Scientist: The target is the putative HTH-type transcriptional regulator YybR: MTETKTDLKIPRPGTPVRGSKSGQPIMVLFDLIGRRWSMGILWNLSDGNRTFRDLQDRCGSASPSVLNTRLKELRAAGLIYNAEKGYALTEDGQQLFERLEPLGDWAAGWVEKLQ

The starting antibody Fv, with heavy (HC) and light (LC) chains each numbered sequentially, is: VH: QVQLVQSGAEVKKPGASVKVSCKASGYSAWFNSYNWVRQAPRQGLEWMGMIPVFFGEARYAQKFKDRVTMTRDTSTSTVYMELSSLRSEDTAVYYCARVRLGGPKPPENYWGQGTLVTVSS VL: DIVMTQTPLSLSVTPGQPASISCRSSESLDLGNGNNALYWYLHKPGQPPQLLIYLASNRYSGVPDRFSGSGSGTDFTLKISRVEAEDVGVYYCMQTIKIPNTFGGGTKVEIK

Predicted starting complex, target first:
């Protein structure tokens, strides 16, 4: 029951998250990836490794501290890791990205119907 | 299949502005970006800038950064490129392209039909 | 900005003969996972650019297998094993590793 990483504010199953007092797994995931730039980082790592500077240039003018926090959160969640030539998706990160891509496509079509 | 339909050809005088629209049909993918590329007569392809669909801000090539604005309207799945202070050298065909380059799958790579902008006195 | 240099500037090719186009970048395009952020386009007058090769060596959907890409780091090559009449146009390499993205100057391929 001991966390090995101090001061990381990542959602965990079984603890309260936005939309779920019991910490339902899907709501834990949404709380994590719904944070600013989390999804953009996953997307920009989908074709290969990127350094911190590369991600900053591609994800917009995010402050270094916010981008670094997002990277630490995704790393603690097991979705990215440090590789020799920058950050990279883990196998779990790759699988998550592949599932999110079609969901986003569906959502775009759904929003058009609401207009 | 995704289609990108651009606004029609324009004729402008030097010093004016032009705003080209690019409407996506079929779907909007949040992991893509819209890129604007132009080709002047007898010239190569020239990347002007990009705007991400979901995260981030528009980014521009240095040559255009003080004259170009790229915006998006998510509700209509439309992106815009506005180029101000037009010169005769800006006469070109302007393309929008929606791309997702990279990842484990083949990229999405859809291009609009192009918009001729003619700048003349 | 990353400068992309293509050679030759033009090729005149007898139908059925091979063609080879070189692209060199001023910085490495290596993404660290075996991929290189290098793309090949064909641009025919009156049409939008067509993607041929992505990530240096992968053929895009519907591209004939006579097209192949190779290279890594800063040196890349597009090969056409047997040039056909429909292959006429201007070929561009493009990098996407850094913003701004940049194109090479183009290589015009025409039939002798």
């Amino acid at each position: 029951m001991t966390e090995t990483k101090t001061d990381l504010k990542i959602p965990r199953p079984g603890t309260p998250v936005r939309g779920s007092k019991s910490g339902q797994p899907i709501m834990v995931l949404f709380d994590l990836i719904g944070r600013r730039w989390s999804m953009g980082i996953l997307w920009n790592l989908s074709d290969g490794n990127r350094t911190f500077r590369d991600l900053q240039d591609r994800c917009g003018s995010a402050s270094p501290s916010v981008l670094n926090t997002r990277l630490k959160e995704l790393r603690a969640a097991g979705l990215i890791y440090n590789a020799e030539k920058g950050y990279a998706l883990t196998e779990d990160g790759q699988q998550l990205f592949e599932r999110l891509e079609p969901l986003g496509d569906w959502a775009a079509g759904w929003v058009e119907k609401l207009q | 299949q995704v289609q990108l339909v651009q606004s029609g050809a324009e004729v402008k005088k030097p010093g004016a502005s032009v705003k080209v629209s690019c409407k996506a049909s079929g779907y909007s993918a949040w992991f893509n970006s819209y890129n604007w590329v132009r080709q002047a007569p007898r010239q190569g392809l020239e990347w002007m800038g990009m705007i991400p669909v979901f995260f981030g801000e528009a980014r521009y090539a240095q040559k255009f950064k003080d004259r170009v604005t790229m915006t998006r309207d998510t509700s209509t799945s439309t992106v815009y490129m506005e180029l101000s202070s037009l010169r005769s050298e800006d006469t070109a065909v302007y393309y929008c392209a929606r791309v997702r380059l990279g990842g484990p799958k083949p990229p999405e790579n859809y291009w609009g039909q192009g918009t001729l902008v003619t700048v003349s006195s | 900005d990353i400068v992309m240099t293509q050679t030759p500037l033009s090729l005149s090719v007898t139908p059925g003969q091979p063609a080879s186009i070189s692209c060199r970048s001023s910085e490495s395009l290596d993404l660290g996972n075996g991929n290189n952020a290098l793309y090949w386009y064909l641009h025919k007058p009156g049409q939008p650019p067509q993607l041929l090769i992505y990530l240096a060596s992968n053929r895009y959907s519907g591209v004939p297998d006579r097209f192949s890409g190779s290279g890594s780091g800063t040196d890349f090559t597009l090969k056409i094993s047997r040039v056909e009449a429909e292959d006429v146009g201007v070929y561009y390499c493009m990098q996407t590793i850094k913003i701004p993205n940049t194109f090479g100057g183009g290589t015009k391929v025409e039939i002798k």

All structures and binding effects here come from computation, not measurement.

How does binding shift, if at all, with LC G32E+N35S?

Colleague: It is predicted to shift sharply downward. In CDR-L1, the backbone of LC Gly32 hydrogen-bonds to target Asn49, and LC Asn35 to the backbone of target Asp47. The mutant cannot be placed reliably, so its contacts are unknown. The loop may need glycine's flexibility, asparagine's reach, or both. The start remains the baseline.

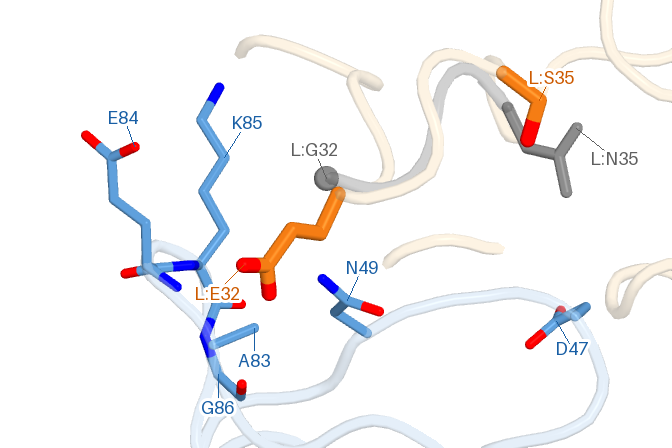
LC G32E+N35S is overlaid on the earlier pose near target Asp47, Asn49 and Lys85, with old side chains gray, new ones orange and target residues blue. Only one of the repeated predictions is pictured each time, with dashes for its possible hydrogen bonds; the discussion ignores those that don't recur across predictions.

Scientist: Is the effect of HC W30D+E57Y on affinity positive, negative, or null?

Colleague: Strongly negative, by prediction, so neither is kept. HC Trp30 in CDR-H1 lies against target Met39, Leu100 and Gly104, while HC Glu57 in CDR-H2 grazes target Ser61. No dependable pose emerges, though a charged aspartate plausibly suits that nonpolar patch poorly.

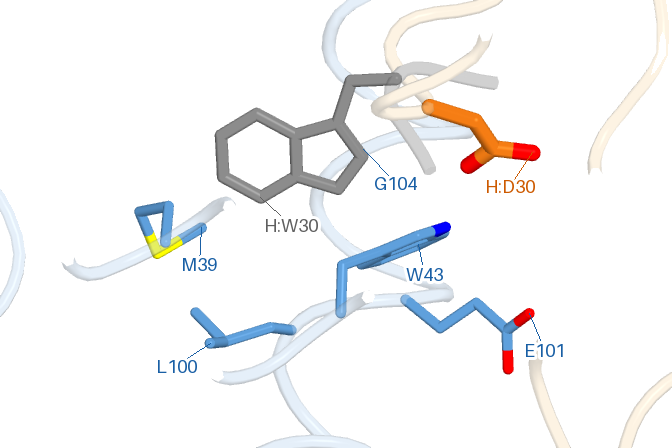
HC W30D is shown with target Met39, Leu100 and Gly104.

Scientist: Evaluate HC W30Y+L101K against the baseline.

Colleague: It probably outperforms it, and becomes the new baseline. HC Tyr30 still meets target Met39 and Gly104, giving up Leu100 while its backbone hydrogen-bonds to Asp105. In CDR-H3, HC Leu101 hardly reached target Asp47, whereas lysine forms a salt bridge with it and rests against target Trp43. HC Lys105 also gains a bridge to target Asp105. Better charge pairing may help, but either substitution could be responsible.

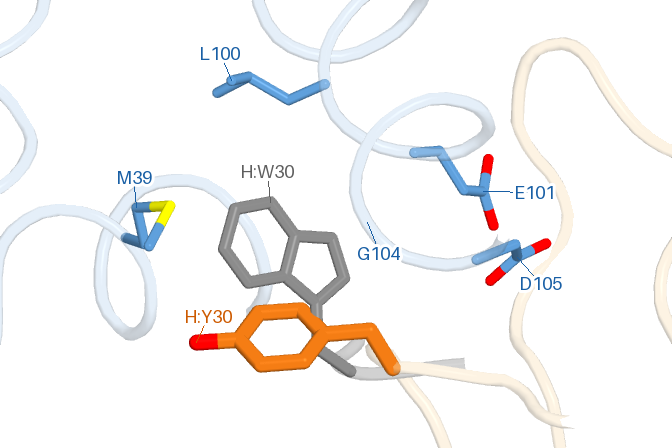
HC W30Y is shown with target Met39, Gly104 and Asp105.

Scientist: Does binding shift with LC I99L?

Colleague: No appreciable shift is predicted, and the baseline stays. Isoleucine and leucine at this CDR-L3 position both lean on target Arg58, so the branching of the side chain seems unimportant.

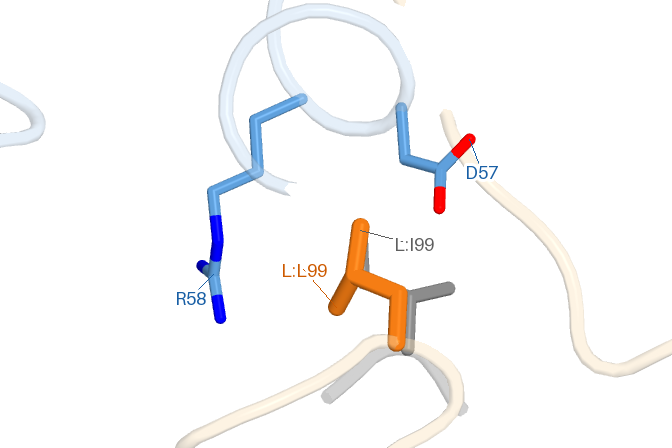
LC I99L appears beside target Asp57 and Arg58.

Scientist: What is the effect of HC K101L + LC I97Y on affinity?

Colleague: The computed effect is negative, so the baseline holds. HC Leu101 cannot pair with target Asp47 and only skims Trp43. LC Tyr97 in CDR-L3 preserves isoleucine's hydrogen bonds to target Arg50 and Arg58, which use the binder's backbone. That suggests the lost lysine matters more, without isolating it.

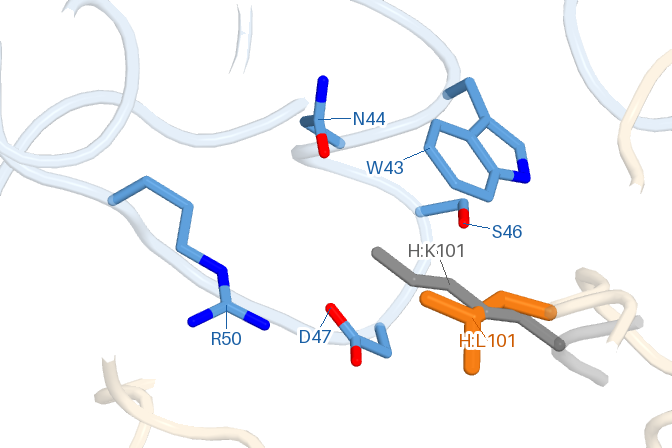
HC K101L is shown with target Trp43, Asp47 and Arg50.

Scientist: How does HC K105R + LC I99L compare with the baseline?

Colleague: It probably does better, and both are carried forward. In CDR-H3, HC Lys105 touched target Pro102 and paired with Asp105. Arginine's broad charged group bridges both target Glu101 and Asp105. LC Leu99 still meets target Arg58 and was neutral alone, so the arginine likely supplies the gain.

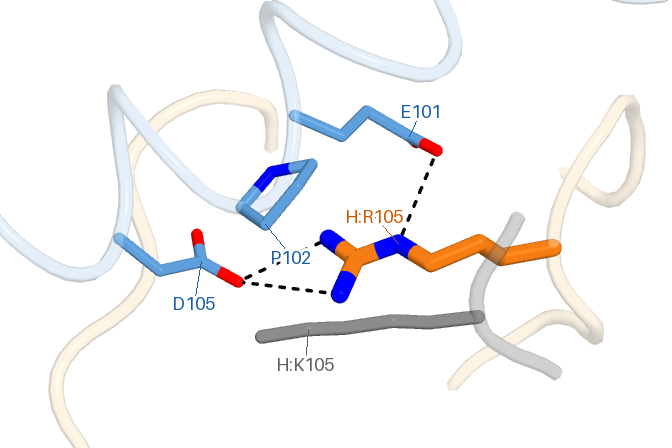
HC K105R appears with target Glu101, Pro102 and Asp105.

Scientist: Which way, if any, does binding move with HC K101L+R105K?

Colleague: Steeply downward in the prediction, so both are dropped. HC Leu101 loses lysine's packing against target Trp43 and Asp47 and its hydrogen bond to the Trp43 backbone. HC Lys105 bridges target Glu101 but not Asp105, and HC Ser28 lets go of target Ala108 and Glu112. Both reversions may contribute.

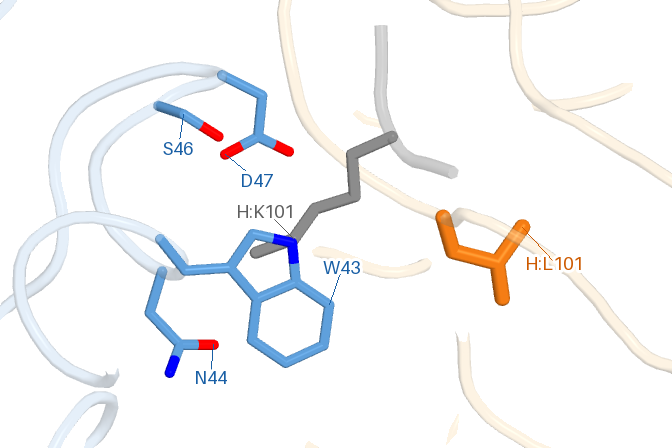
HC K101L is shown with target Trp43, Asn44 and Asp47.

Scientist: Is HC R59K + LC D30I positive, negative, or null for affinity?

Colleague: Very negative, as modelled, leaving the baseline unchanged. In CDR-H2, HC Lys59 retains arginine's hydrogen bond to the target Asp57 backbone but loses its packing against Gly60. LC residue 30 only brushes target Lys85 either way. Elsewhere, HC Lys101 parts from target Trp43, and LC Leu31 loses its backbone bond to target Asn49, so the cost may be indirect.

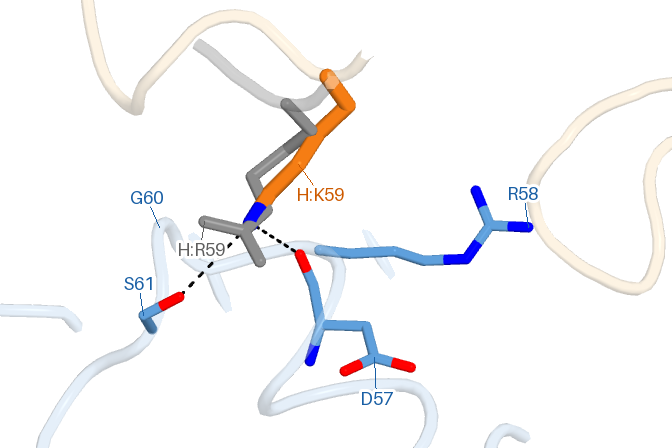
HC R59K appears with target Asp57 and Gly60.

Scientist: Assess HC E57L+R100N against the baseline.

Colleague: It probably falls far short, and is set aside. HC Glu57 hydrogen-bonded to the side chain and backbone of target Ser61, whereas leucine makes a backbone bond to Gly60. In CDR-H3, HC Arg100 paired with target Asp105, but the shorter, neutral asparagine finds no lasting partner. The binder also changes position, perhaps because those polar contacts anchored it.

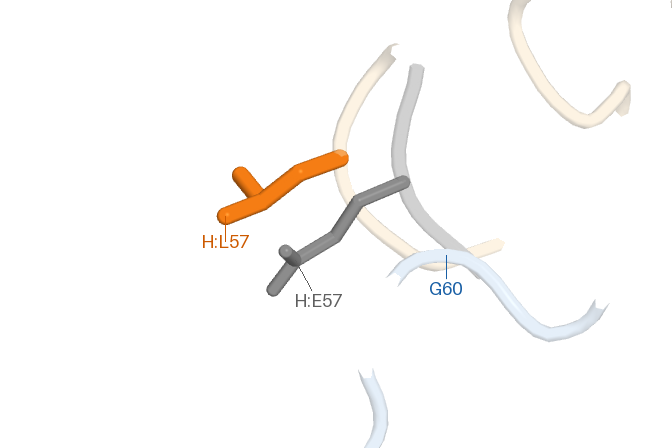
HC E57L is shown near target Gly60, with the old binder overlaid on the new pose.

Scientist: Could you tell me how binding responds to HC F31D+S33G?

Colleague: It is expected to drop heavily, so the baseline stands. In CDR-H1, HC Phe31 nestles among target Trp43, Phe97, Leu100 and Glu101, and HC Ser33 touches that same tryptophan. Neither replacement holds a stable contact. Aspartate is probably a poor match for a largely hydrophobic patch with an acidic edge, though glycine may also loosen the loop.

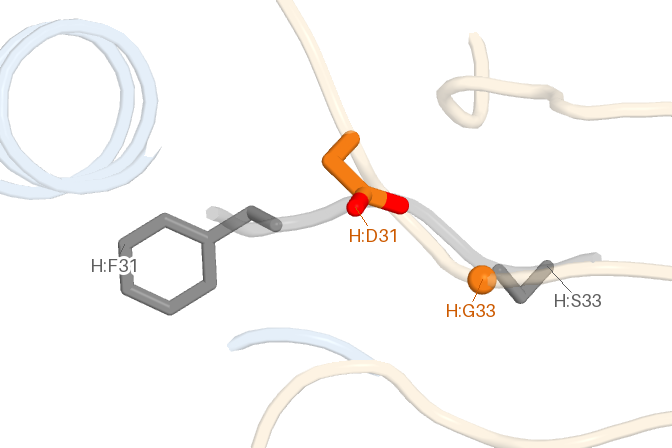
HC F31D+S33G is shown with the old binder overlaid on the new pose.

Scientist: What effect does HC N32V have on affinity?

Colleague: A positive one is predicted, and this mutant becomes the baseline. Both asparagine and valine at this CDR-H1 position only graze target Trp43. HC Phe54 gains target Gly40 and leaves Ala108, HC Phe55 leaves target Trp43, and HC Arg105 loses its bridge to target Glu101. These contacts don't explain the improvement.

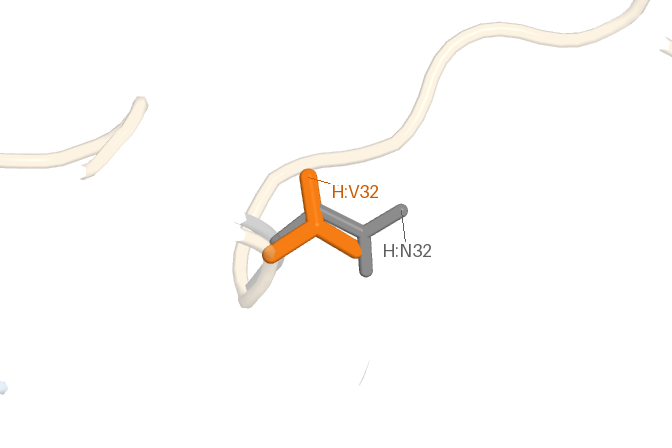
HC N32V is shown with no target residue near enough to draw.

Scientist: How does HC G102N fare against the baseline?

Colleague: It probably underperforms and is not kept. Either residue at this CDR-H3 position scarcely meets target Ser46 and Asp47, but neighbouring HC Lys101 loses its hydrogen bond to the target Trp43 backbone. Glycine may permit a loop shape that positions the lysine.

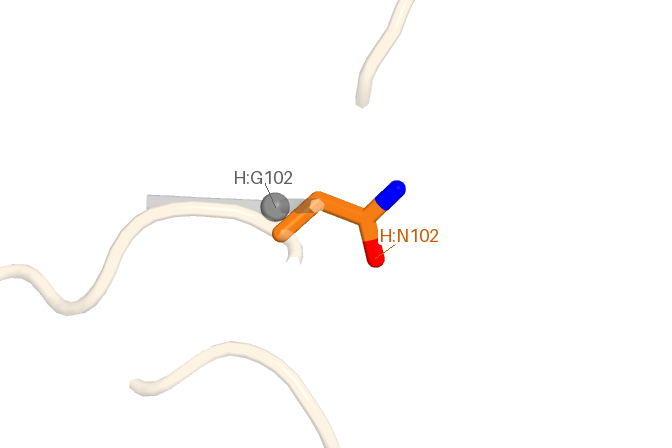
HC G102N is shown with no target residue in drawing range.

Scientist: How does binding shift, if at all, with HC F31N+R59S?

Colleague: Downward, by prediction, so neither stays. HC Asn31 keeps the backbone hydrogen bond to target Trp43 and still touches Glu101, but loses the ring's packing against Met39, Phe97 and Leu100. HC Ser59 appears too short for arginine's bond to the target Asp57 backbone. Either loss could matter.

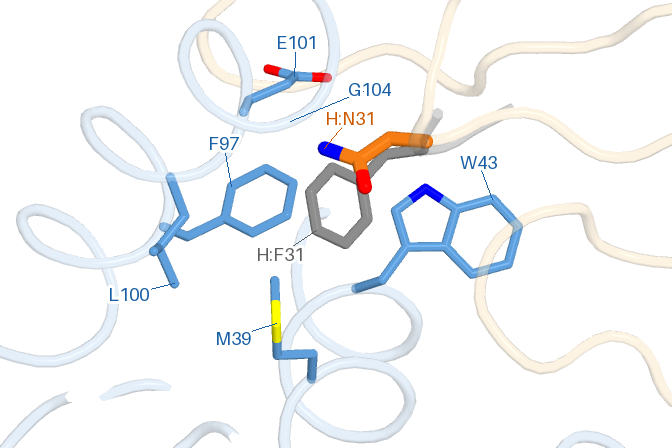
HC F31N appears with target Met39, Trp43, Phe97 and Leu100.

Scientist: Is the effect of HC A29S+G103R positive, negative, or null?

Colleague: Essentially null, as computed, and the baseline remains. HC residue 29 only skims target Asp105 and Ala108 before and after. HC Arg103, like glycine, grazes target Ser46 and Asp47, adding faint contact with Phe97 and Glu101 but no salt bridge. Both positions seem peripheral.

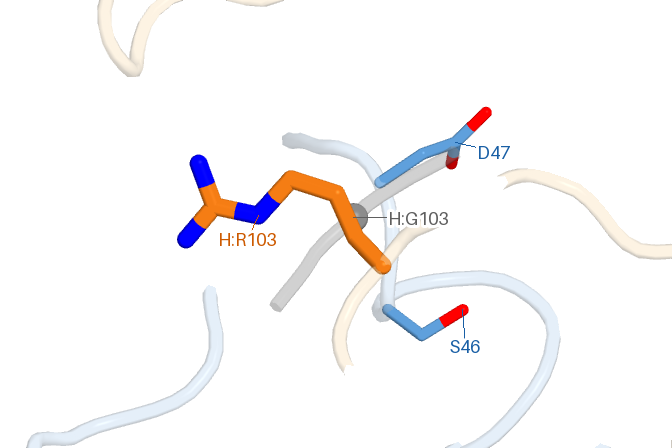
HC G103R is shown near target Ser46 and Asp47.

Scientist: Evaluate HC S28N+P104K against the baseline.

Colleague: It probably matches it, and is not adopted. HC Asn28 keeps serine's contact with target Ala108, exchanging the Glu112 hydrogen bond for packing against Gly109. HC Lys104 keeps proline's contact with target Glu98 but not Ser46. HC Lys101 loses its salt bridge to target Asp47, so that bridge alone seems not to be decisive.

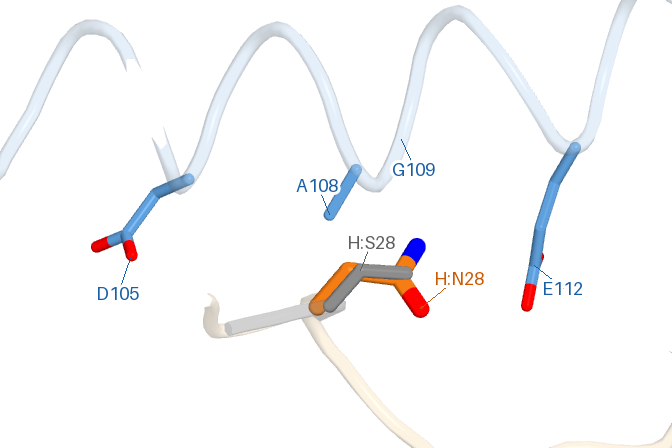
HC S28N appears with target Ala108, Gly109 and Glu112.

Scientist: Which design is best overall?

Colleague: The one carrying HC W30Y+N32V+L101K+K105R and LC I99L, predicted to bind far better than the start: VH: QVQLVQSGAEVKKPGASVKVSCKASGYSAYFVSYNWVRQAPRQGLEWMGMIPVFFGEARYAQKFKDRVTMTRDTSTSTVYMELSSLRSEDTAVYYCARVRKGGPRPPENYWGQGTLVTVSS VL: DIVMTQTPLSLSVTPGQPASISCRSSESLDLGNGNNALYWYLHKPGQPPQLLIYLASNRYSGVPDRFSGSGSGTDFTLKISRVEAEDVGVYYCMQTIKLPNTFGGGTKVEIK

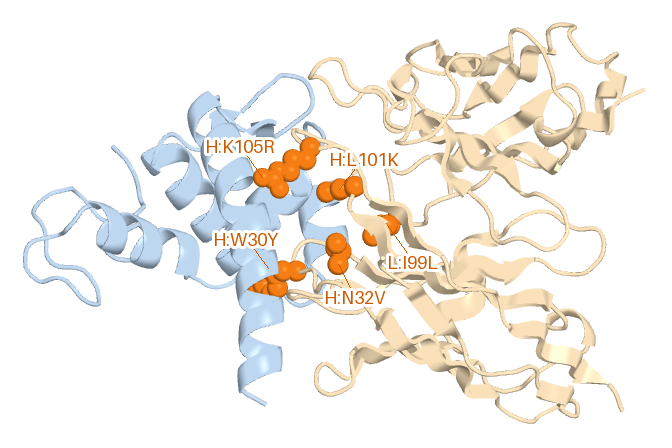
The whole final complex shows the target in pale blue, the binder in pale orange and side chains differing from the start as orange spheres.

Scientist: What does this target want from a binder?

Colleague: The predictions favor aromatics against its nonpolar helical surface: HC Phe31 at target Met39, Trp43, Phe97 and Leu100, supported by HC Tyr30, Phe54 and Phe55. They also favor long, positive CDR-H3 side chains, with HC Lys101 at target Trp43 and Asp47, and HC Arg100 and Arg105 near acidic target Glu101 and Asp105. HC Val32 and Gly102 are preferred despite making little contact.

Around these, the favored design keeps hydrogen bonds from HC Glu57 and Arg59 to target Ser61 and Asp57, from CDR-L1 to target Asp47 and Asn49, and from the CDR-L3 backbone to target Arg50 and Arg58. LC position 99 accepts isoleucine or leucine.

Although the evidence comes from paired substitutions, the predictions argue against aspartate at HC 30, small polar residues at HC 31, leucine at HC 101, and replacing HC Glu57, Arg59 or Arg100, or LC Asp30, Gly32 or Asn35.